Changing a nanobody against APOBEC-3G, round by round

The nanobody covered a patch of the DNA-editing enzyme APOBEC-3G where the edge of a beta sheet meets neighboring loops and helices. This surface mixes exposed backbone with hydrophobic and charged side chains. All structures and binding effects described here were computed, and none were measured.

Target sequence: MAAREIVCYEVEHMHNGTWVPLHQHRGFILNKASNNPGFPEGRHGELCLLDLISFWKLDLAQCYRVTCFISWSPCFSCAEKVAEFLQENPHVNLRIFAARIYDYQQGYKKGLRRLDRAGASISVMKYSEFRHCWDTFVDHRGHPFQPWEGLDEHSQDLSGRLQAVLQGN

Starting nanobody: QVQLQESGGGLVQPGGSLRLSCAASGTISRNNFMGWYRQAPGKERELVASIDGLGKTKYAESVEGRFTISRDNVKNTLYLQMNSLKPEDTAMYYCRDLNRDSWGQGTQVTVSS

Here is the predicted structure of the unmutated complex.
């Protein structure tokens, strides 16, 4: 069974050159485990997000940016499906912030490059993204985000690794 | 991180033409949602033209019919062809990767007689 994964997401639409939040399309979604009806192999959170976007029936005459915050970067098969979705849905632009790089599967670099060429923004979460997720999606009861030791150094290292992958290394 | 650099601005008489270029470096991406913005003195930065990943273009009403946005995916370069320029088009022009929120440094266009 695939482990439960939470995808946090936000949607903005372009209005007069400015991204404007659509707060009714802000939230989180869980992946689907392999025991779910219709999903015998389960379904990763990023693909569940695509299903949700399709359900919203966004106005094809407008431009939208969907930002998602995920624990692991997309695997190869998910990256291919997300890229196909973006090619078929030009009104949707995607930003992906991942806390970690999923490098356990052969072909992960090719998948990430496929997403980048499809126009998706792929980044490693840094202090600002962790703080934003804390402020936005956690019931923090007014407590400020407290970063952990080594966050900046780790994020910089992962960011460098991601950039090398996207540049072909 | 994408770095954007504009060029092609300058001084031109009303009715003239200019072609702006925006070279992108860093992350290789051929299908980014890109736009040209402008900011005149004392005004807010406004979207002039945009081009999405499939090549669909949109224009501000003030420039429609006179400006053309285009892209060379091989050179990773965005263009703005500006024809029939008016004094009202005088502004600093910026290239933007709309998905990543990356901005260029700007190139000045001045239309005066």

Numbering runs sequentially along each chain, without an antibody scheme. At the start, the binder's CDR3 lay against the target's sheet, CDR1 Phe33 rested on target Trp19 and Cys63, and framework Tyr37 and Leu47 covered target Gly17. Each round was compared with the parent sequence, meaning the best design up to that point. All changes were in the binder.

Round 1 made Arg96→Leu/Asp101→Leu in CDR3. Arg96 had only grazed target Gly17 and Trp19, while Asp101 formed salt bridges with target Arg65 and Arg95. The pair was predicted to be very harmful and was dropped. The model could not place this variant reliably. Putting a hydrocarbon beside the target's arginines was a plausible cause, although the two changes were not separated.

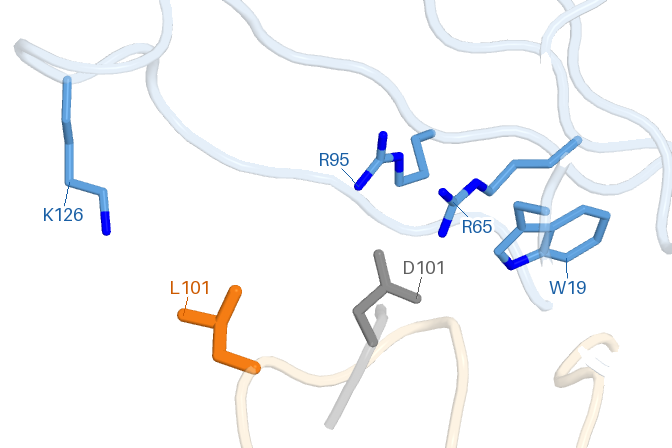
Asp101→Leu near target Trp19, Arg65 and Arg95, with the variant laid onto the earlier pose, the old side chain gray, the new one orange and target residues blue. In every panel, a dashed line is a polar contact in that particular model; the discussion ignores those that don't recur across predictions.

Round 2 tried Asn32→Arg in CDR1, where the asparagine had scarcely reached target Gly119. Predicted binding was greatly improved, and this became the parent sequence. Arg32 formed a salt bridge with target Asp116, suggesting that its length and positive charge let it use a partner the asparagine had missed.

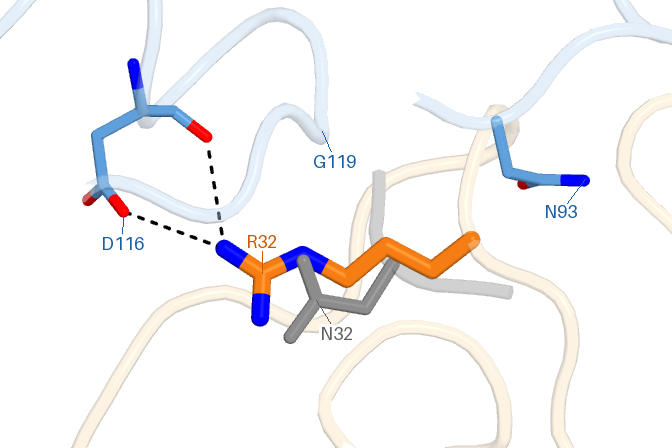
Asn32→Arg beside target Asn93, Asp116 and Gly119.

Round 3 combined Leu98→Tyr/Arg100→His in CDR3. Leu98 had packed against target Met14, with its backbone hydrogen-bonded to Trp19 and Arg65. Arg100 had paired with target Asp116, bonded to the Ala120 backbone and leaned on Ser121. The variant ranked far worse and was discarded. His100 kept only the Ser121 contact. Tyr98 spread onto target Gly17 and Trp19, while binder Tyr37 and Leu47 lost their hold on Gly17. Crowding, the missing salt bridge or both could have been responsible.

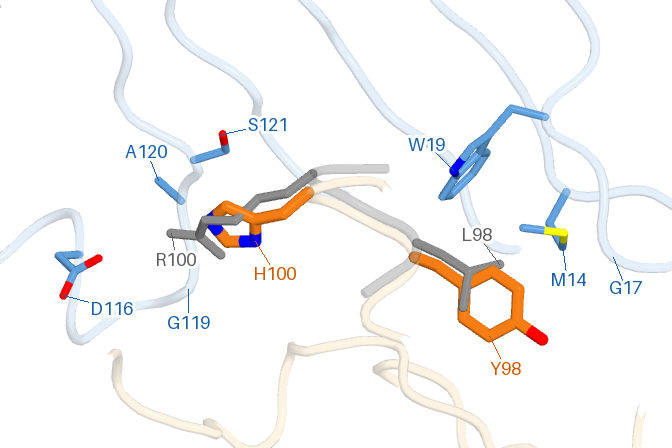
Leu98→Tyr/Arg100→His with target Met14, Gly17, Trp19, Asp116 and Ser121.

Round 4 made Leu98→Phe alone, again replacing the side chain on target Met14. This was computed to be strongly unfavorable, so leucine stayed. The ring kept the old contacts and added target Gly17 and Trp19, but binder Tyr37 and Leu47 no longer packed there against Gly17. An aromatic ring apparently won its extra contacts by displacing the framework.

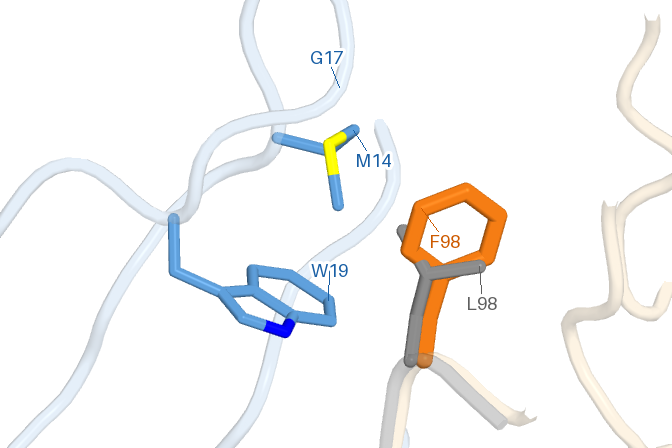
Leu98→Phe among target Met14, Gly17 and Trp19.

In round 5, Asp101→His replaced the acid that paired with target Arg65 and Arg95. Predicted binding was sharply reduced, and the change was rejected. No dependable pose emerged. Histidine is bulkier and has no negative charge, so it probably suited this basic spot poorly.

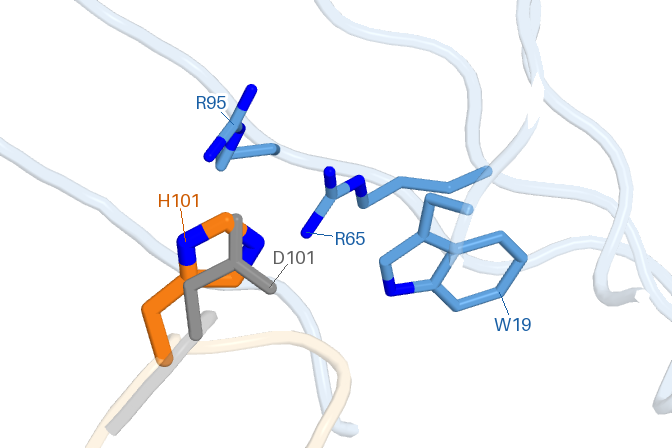
Asp101→His near target Trp19, Arg65 and Arg95.

Round 6 tested Arg100→Ser/Asp101→Ser, replacing the CDR3 partners of target Asp116, Arg65 and Arg95. It ranked worse and was not kept. Ser100 made only glancing contact, Ser101 hydrogen-bonded to target Arg65, and binder Arg30 came close to the like charge of target Arg117. Small polar groups seemed to be only partial substitutes for the salt bridges.

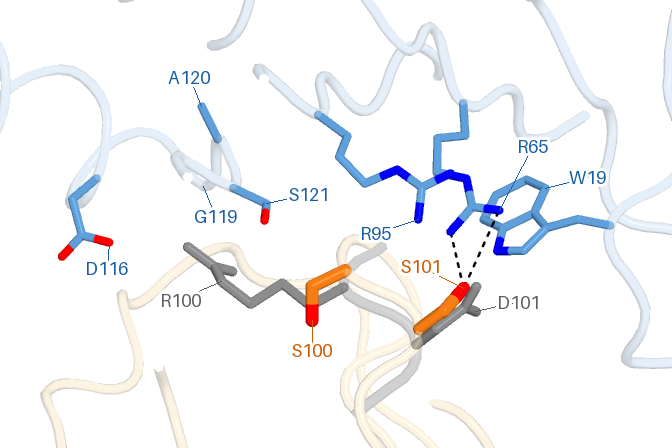
Arg100→Ser/Asp101→Ser with target Arg65, Arg95, Asp116 and Ser121.

Round 7 made Leu98→Ile at the residue that lay against target Met14 and bonded to Trp19 and Arg65. Predicted binding was essentially unchanged, and the parent sequence stood. Ile98 packed on target Trp19 instead of Met14 and kept the backbone bond to Trp19, while the framework contacts survived. Modest size may therefore have mattered more here than the exact packing partner.

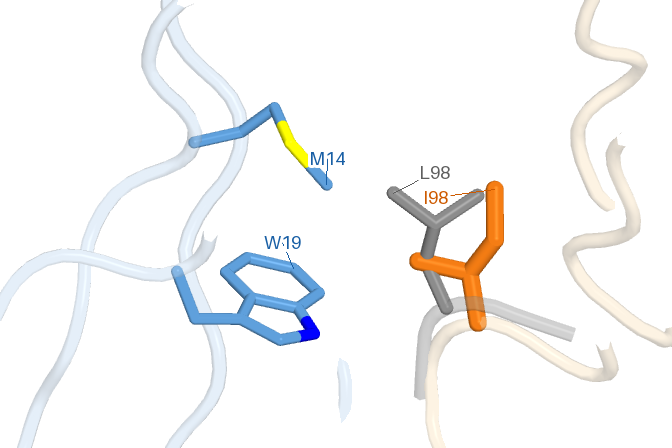
Leu98→Ile beside target Met14 and Trp19.

Round 8 brought Asn31→Thr/Lys56→Ile, in CDR1 and CDR2. Asn31 had brushed target Gln87, Ala118 and Gly119, and Lys56 had brushed Leu60 and Ala61. The pair was predicted to be helpful and became the parent sequence. Neither new residue touched the target consistently, but binder Arg32 now packed on target Leu86 and bonded to the backbones of Leu86 and Asn89. The benefit may have come indirectly through this repositioning, and it could not be assigned to either change.

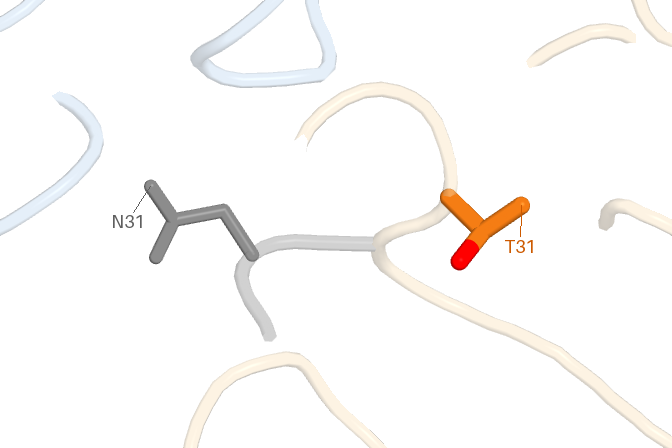
Asn31→Thr with the old binder laid onto the new pose and no target residue close enough to draw.

Round 9 tried Arg32→Ser/Phe33→Tyr in CDR1. By then, Arg32 was hydrogen-bonded to target Asn93 and the backbones of Leu86, Asn89, Val92 and Ala118, while Phe33 packed on Met14, Trp19 and Cys63. The variant ranked about the same and was not adopted. Ser32 had no lasting contact, Tyr33 added packing on target Asn93, and binder Arg100 gained a bond to the Asp116 backbone. Those gains may have offset the loss, but the contacts did not fully explain the tie.

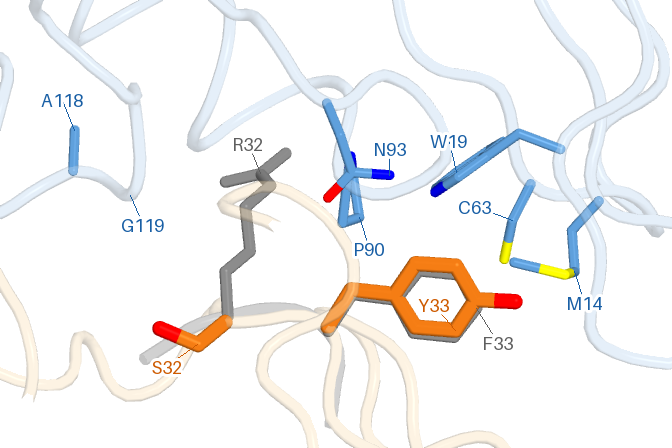
Arg32→Ser/Phe33→Tyr with target Met14, Trp19, Cys63, Asn93 and Ala118.

In round 10, Arg32→Asn restored the original residue at the site of those bonds around target Leu86 and Asn93. This was computed to be unfavorable, so arginine remained. Asn32 bonded only to the target's Ala118 backbone, probably being too short to span the same set of acceptors.

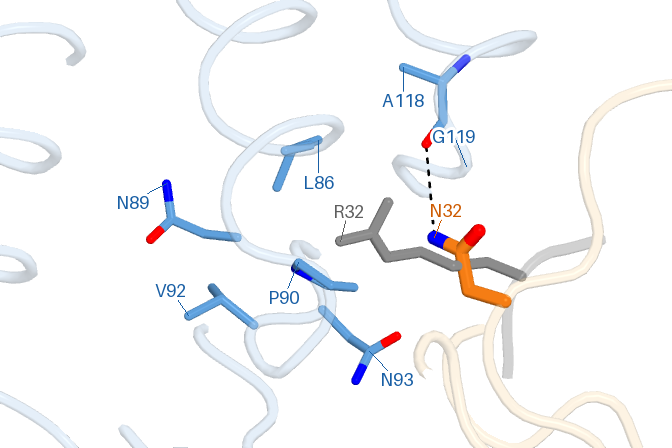
Arg32→Asn near target Leu86, Asn89, Val92, Asn93 and Ala118.

Round 11 made Arg30→Trp/Arg32→Phe. In CDR1, Arg30 had lightly touched target Asp116, Arg117 and Gly119, while Arg32 held its hydrogen-bond network. Predicted binding was reduced, and the pair was set aside. Trp30 packed on target Arg117, but Phe32 only skimmed Ala118. A phenyl ring cannot donate those hydrogen bonds, which may explain the decline, though the tryptophan's share was unknown.

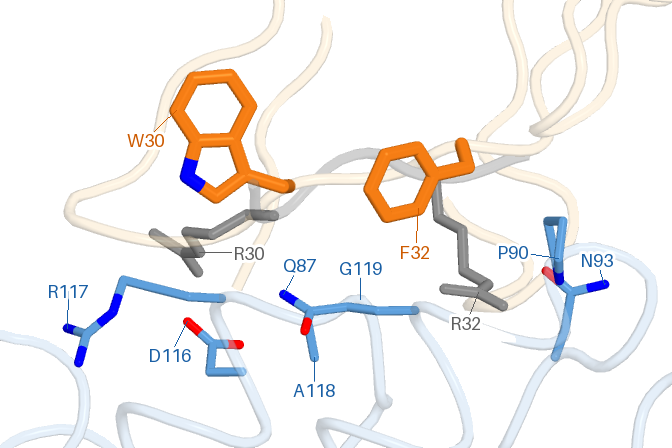
Arg30→Trp/Arg32→Phe with target Asn93, Asp116, Arg117 and Ala118.

Round 12 tested Lys58→Ile in CDR2, where the lysine had bonded to the backbone of target Ala61. The change was predicted to be very harmful and was dropped. Ile58 found no stable contact, and binder Arg32 also lost its bonds to target Asn89, Asn93 and Ala118. The lysine's long, polar side chain may have steadied the pose well beyond its own site.

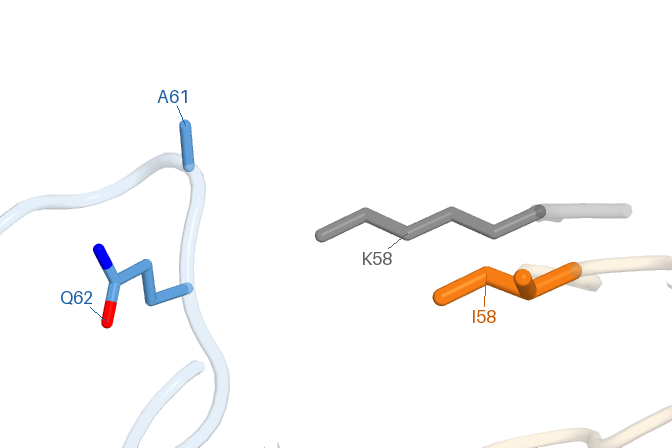
Lys58→Ile beside target Ala61 and Gln62.

Round 13 paired Leu54→Lys/Arg100→Ile. CDR2 Leu54 had rested on target Pro90, and Arg100 had engaged Asp116, Ala120 and Ser121. The result ranked far worse, leaving the parent sequence in place. Lys54 kept the Pro90 contact and bonded to the target's Gln87 backbone, while Ile100 hardly touched anything. Binder Arg32 left target Leu86 and Asn89 to pair with Asp116. It may have filled the vacancy at the expense of its own site, but neither change was isolated.

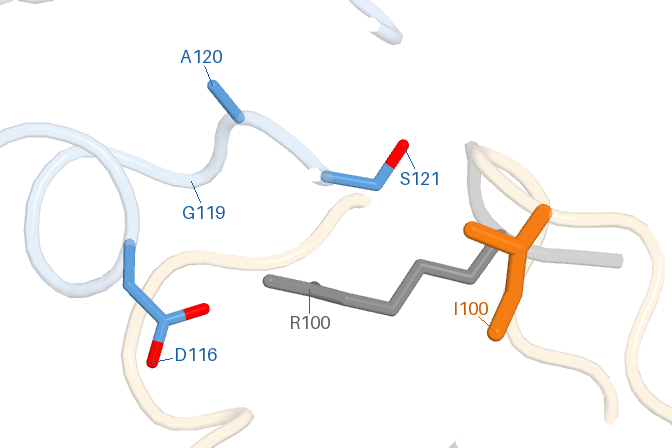
Arg100→Ile near target Asp116, Gly119, Ala120 and Ser121.

Round 14 combined Arg32→Asn/Lys58→Ile, replacing the residues bonded around target Leu86 and to Ala61. Predicted binding was greatly reduced, and the variant was discarded. Asn32 merely grazed target Asn93, Ala118 and Gly119, and Ile58 had no regular partner. This agreed with the setback each change had produced alone.

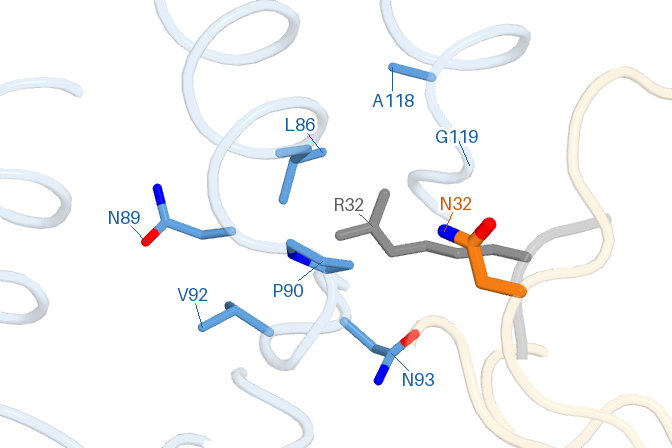
Arg32→Asn with target Leu86, Asn89, Asn93, Ala118 and Gly119.

Round 15 made Leu54→Gly, at the CDR2 residue resting on target Pro90. It was computed to be favorable and was carried forward. Gly54 barely reached Pro90, but binder Thr27 gained a bond to the backbone of target Leu166 and packing on Gln167. Less bulk or more loop flexibility may have let CDR1 settle against that helix.

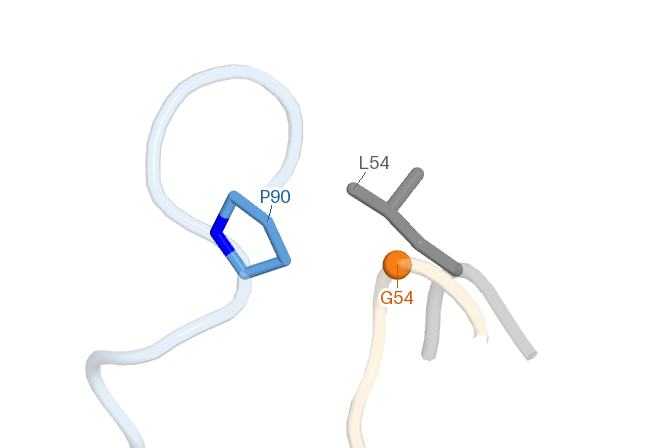
Leu54→Gly beside target Pro90.

The best design overall came from round 15 and carried Asn31→Thr/Asn32→Arg/Leu54→Gly/Lys56→Ile. It ranked far better than the start, with a confidently predicted interface.

Final nanobody: QVQLQESGGGLVQPGGSLRLSCAASGTISRTRFMGWYRQAPGKERELVASIDGGGITKYAESVEGRFTISRDNVKNTLYLQMNSLKPEDTAMYYCRDLNRDSWGQGTQVTVSS

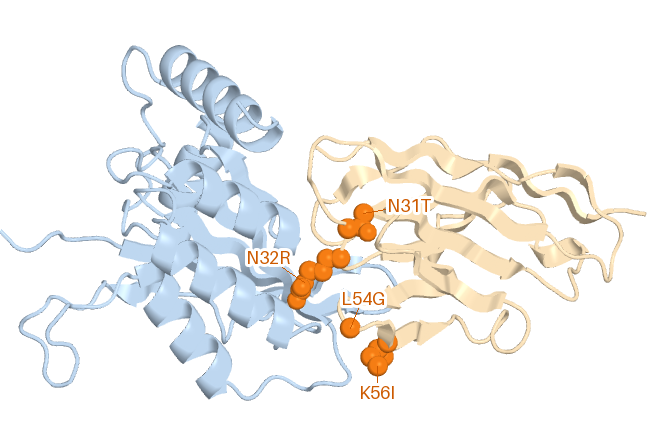
The final complex, with the target pale blue, the binder pale orange and side chains that differ from the start as orange spheres.

For this target, the predictions favor a CDR3 with matching charges. Binder position 101 should offer an acid to target Arg65, and bulky neutral residues there are best avoided. Arginine at 100, facing target Asp116, looks worth keeping, although it was only ever replaced alongside another change. Position 98 suits leucine or isoleucine, since aromatic rings appeared to push binder Tyr37 and Leu47 off target Gly17. Binder Asn99, which bonded to the target's backbone, was never varied.

Outside CDR3, the predictions favor long hydrogen-bond donors that reach exposed backbone: binder Lys58 for target Ala61, and binder Arg32 for the site around target Leu86 and Asn93. Isoleucine at 58 and asparagine at 32 should be avoided, though serine at 32 was tolerated together with Tyr33. An aromatic residue at 33 covered target Met14, Trp19 and Cys63 in both forms tried. At 54, glycine was preferred to leucine despite giving up the packing on target Pro90.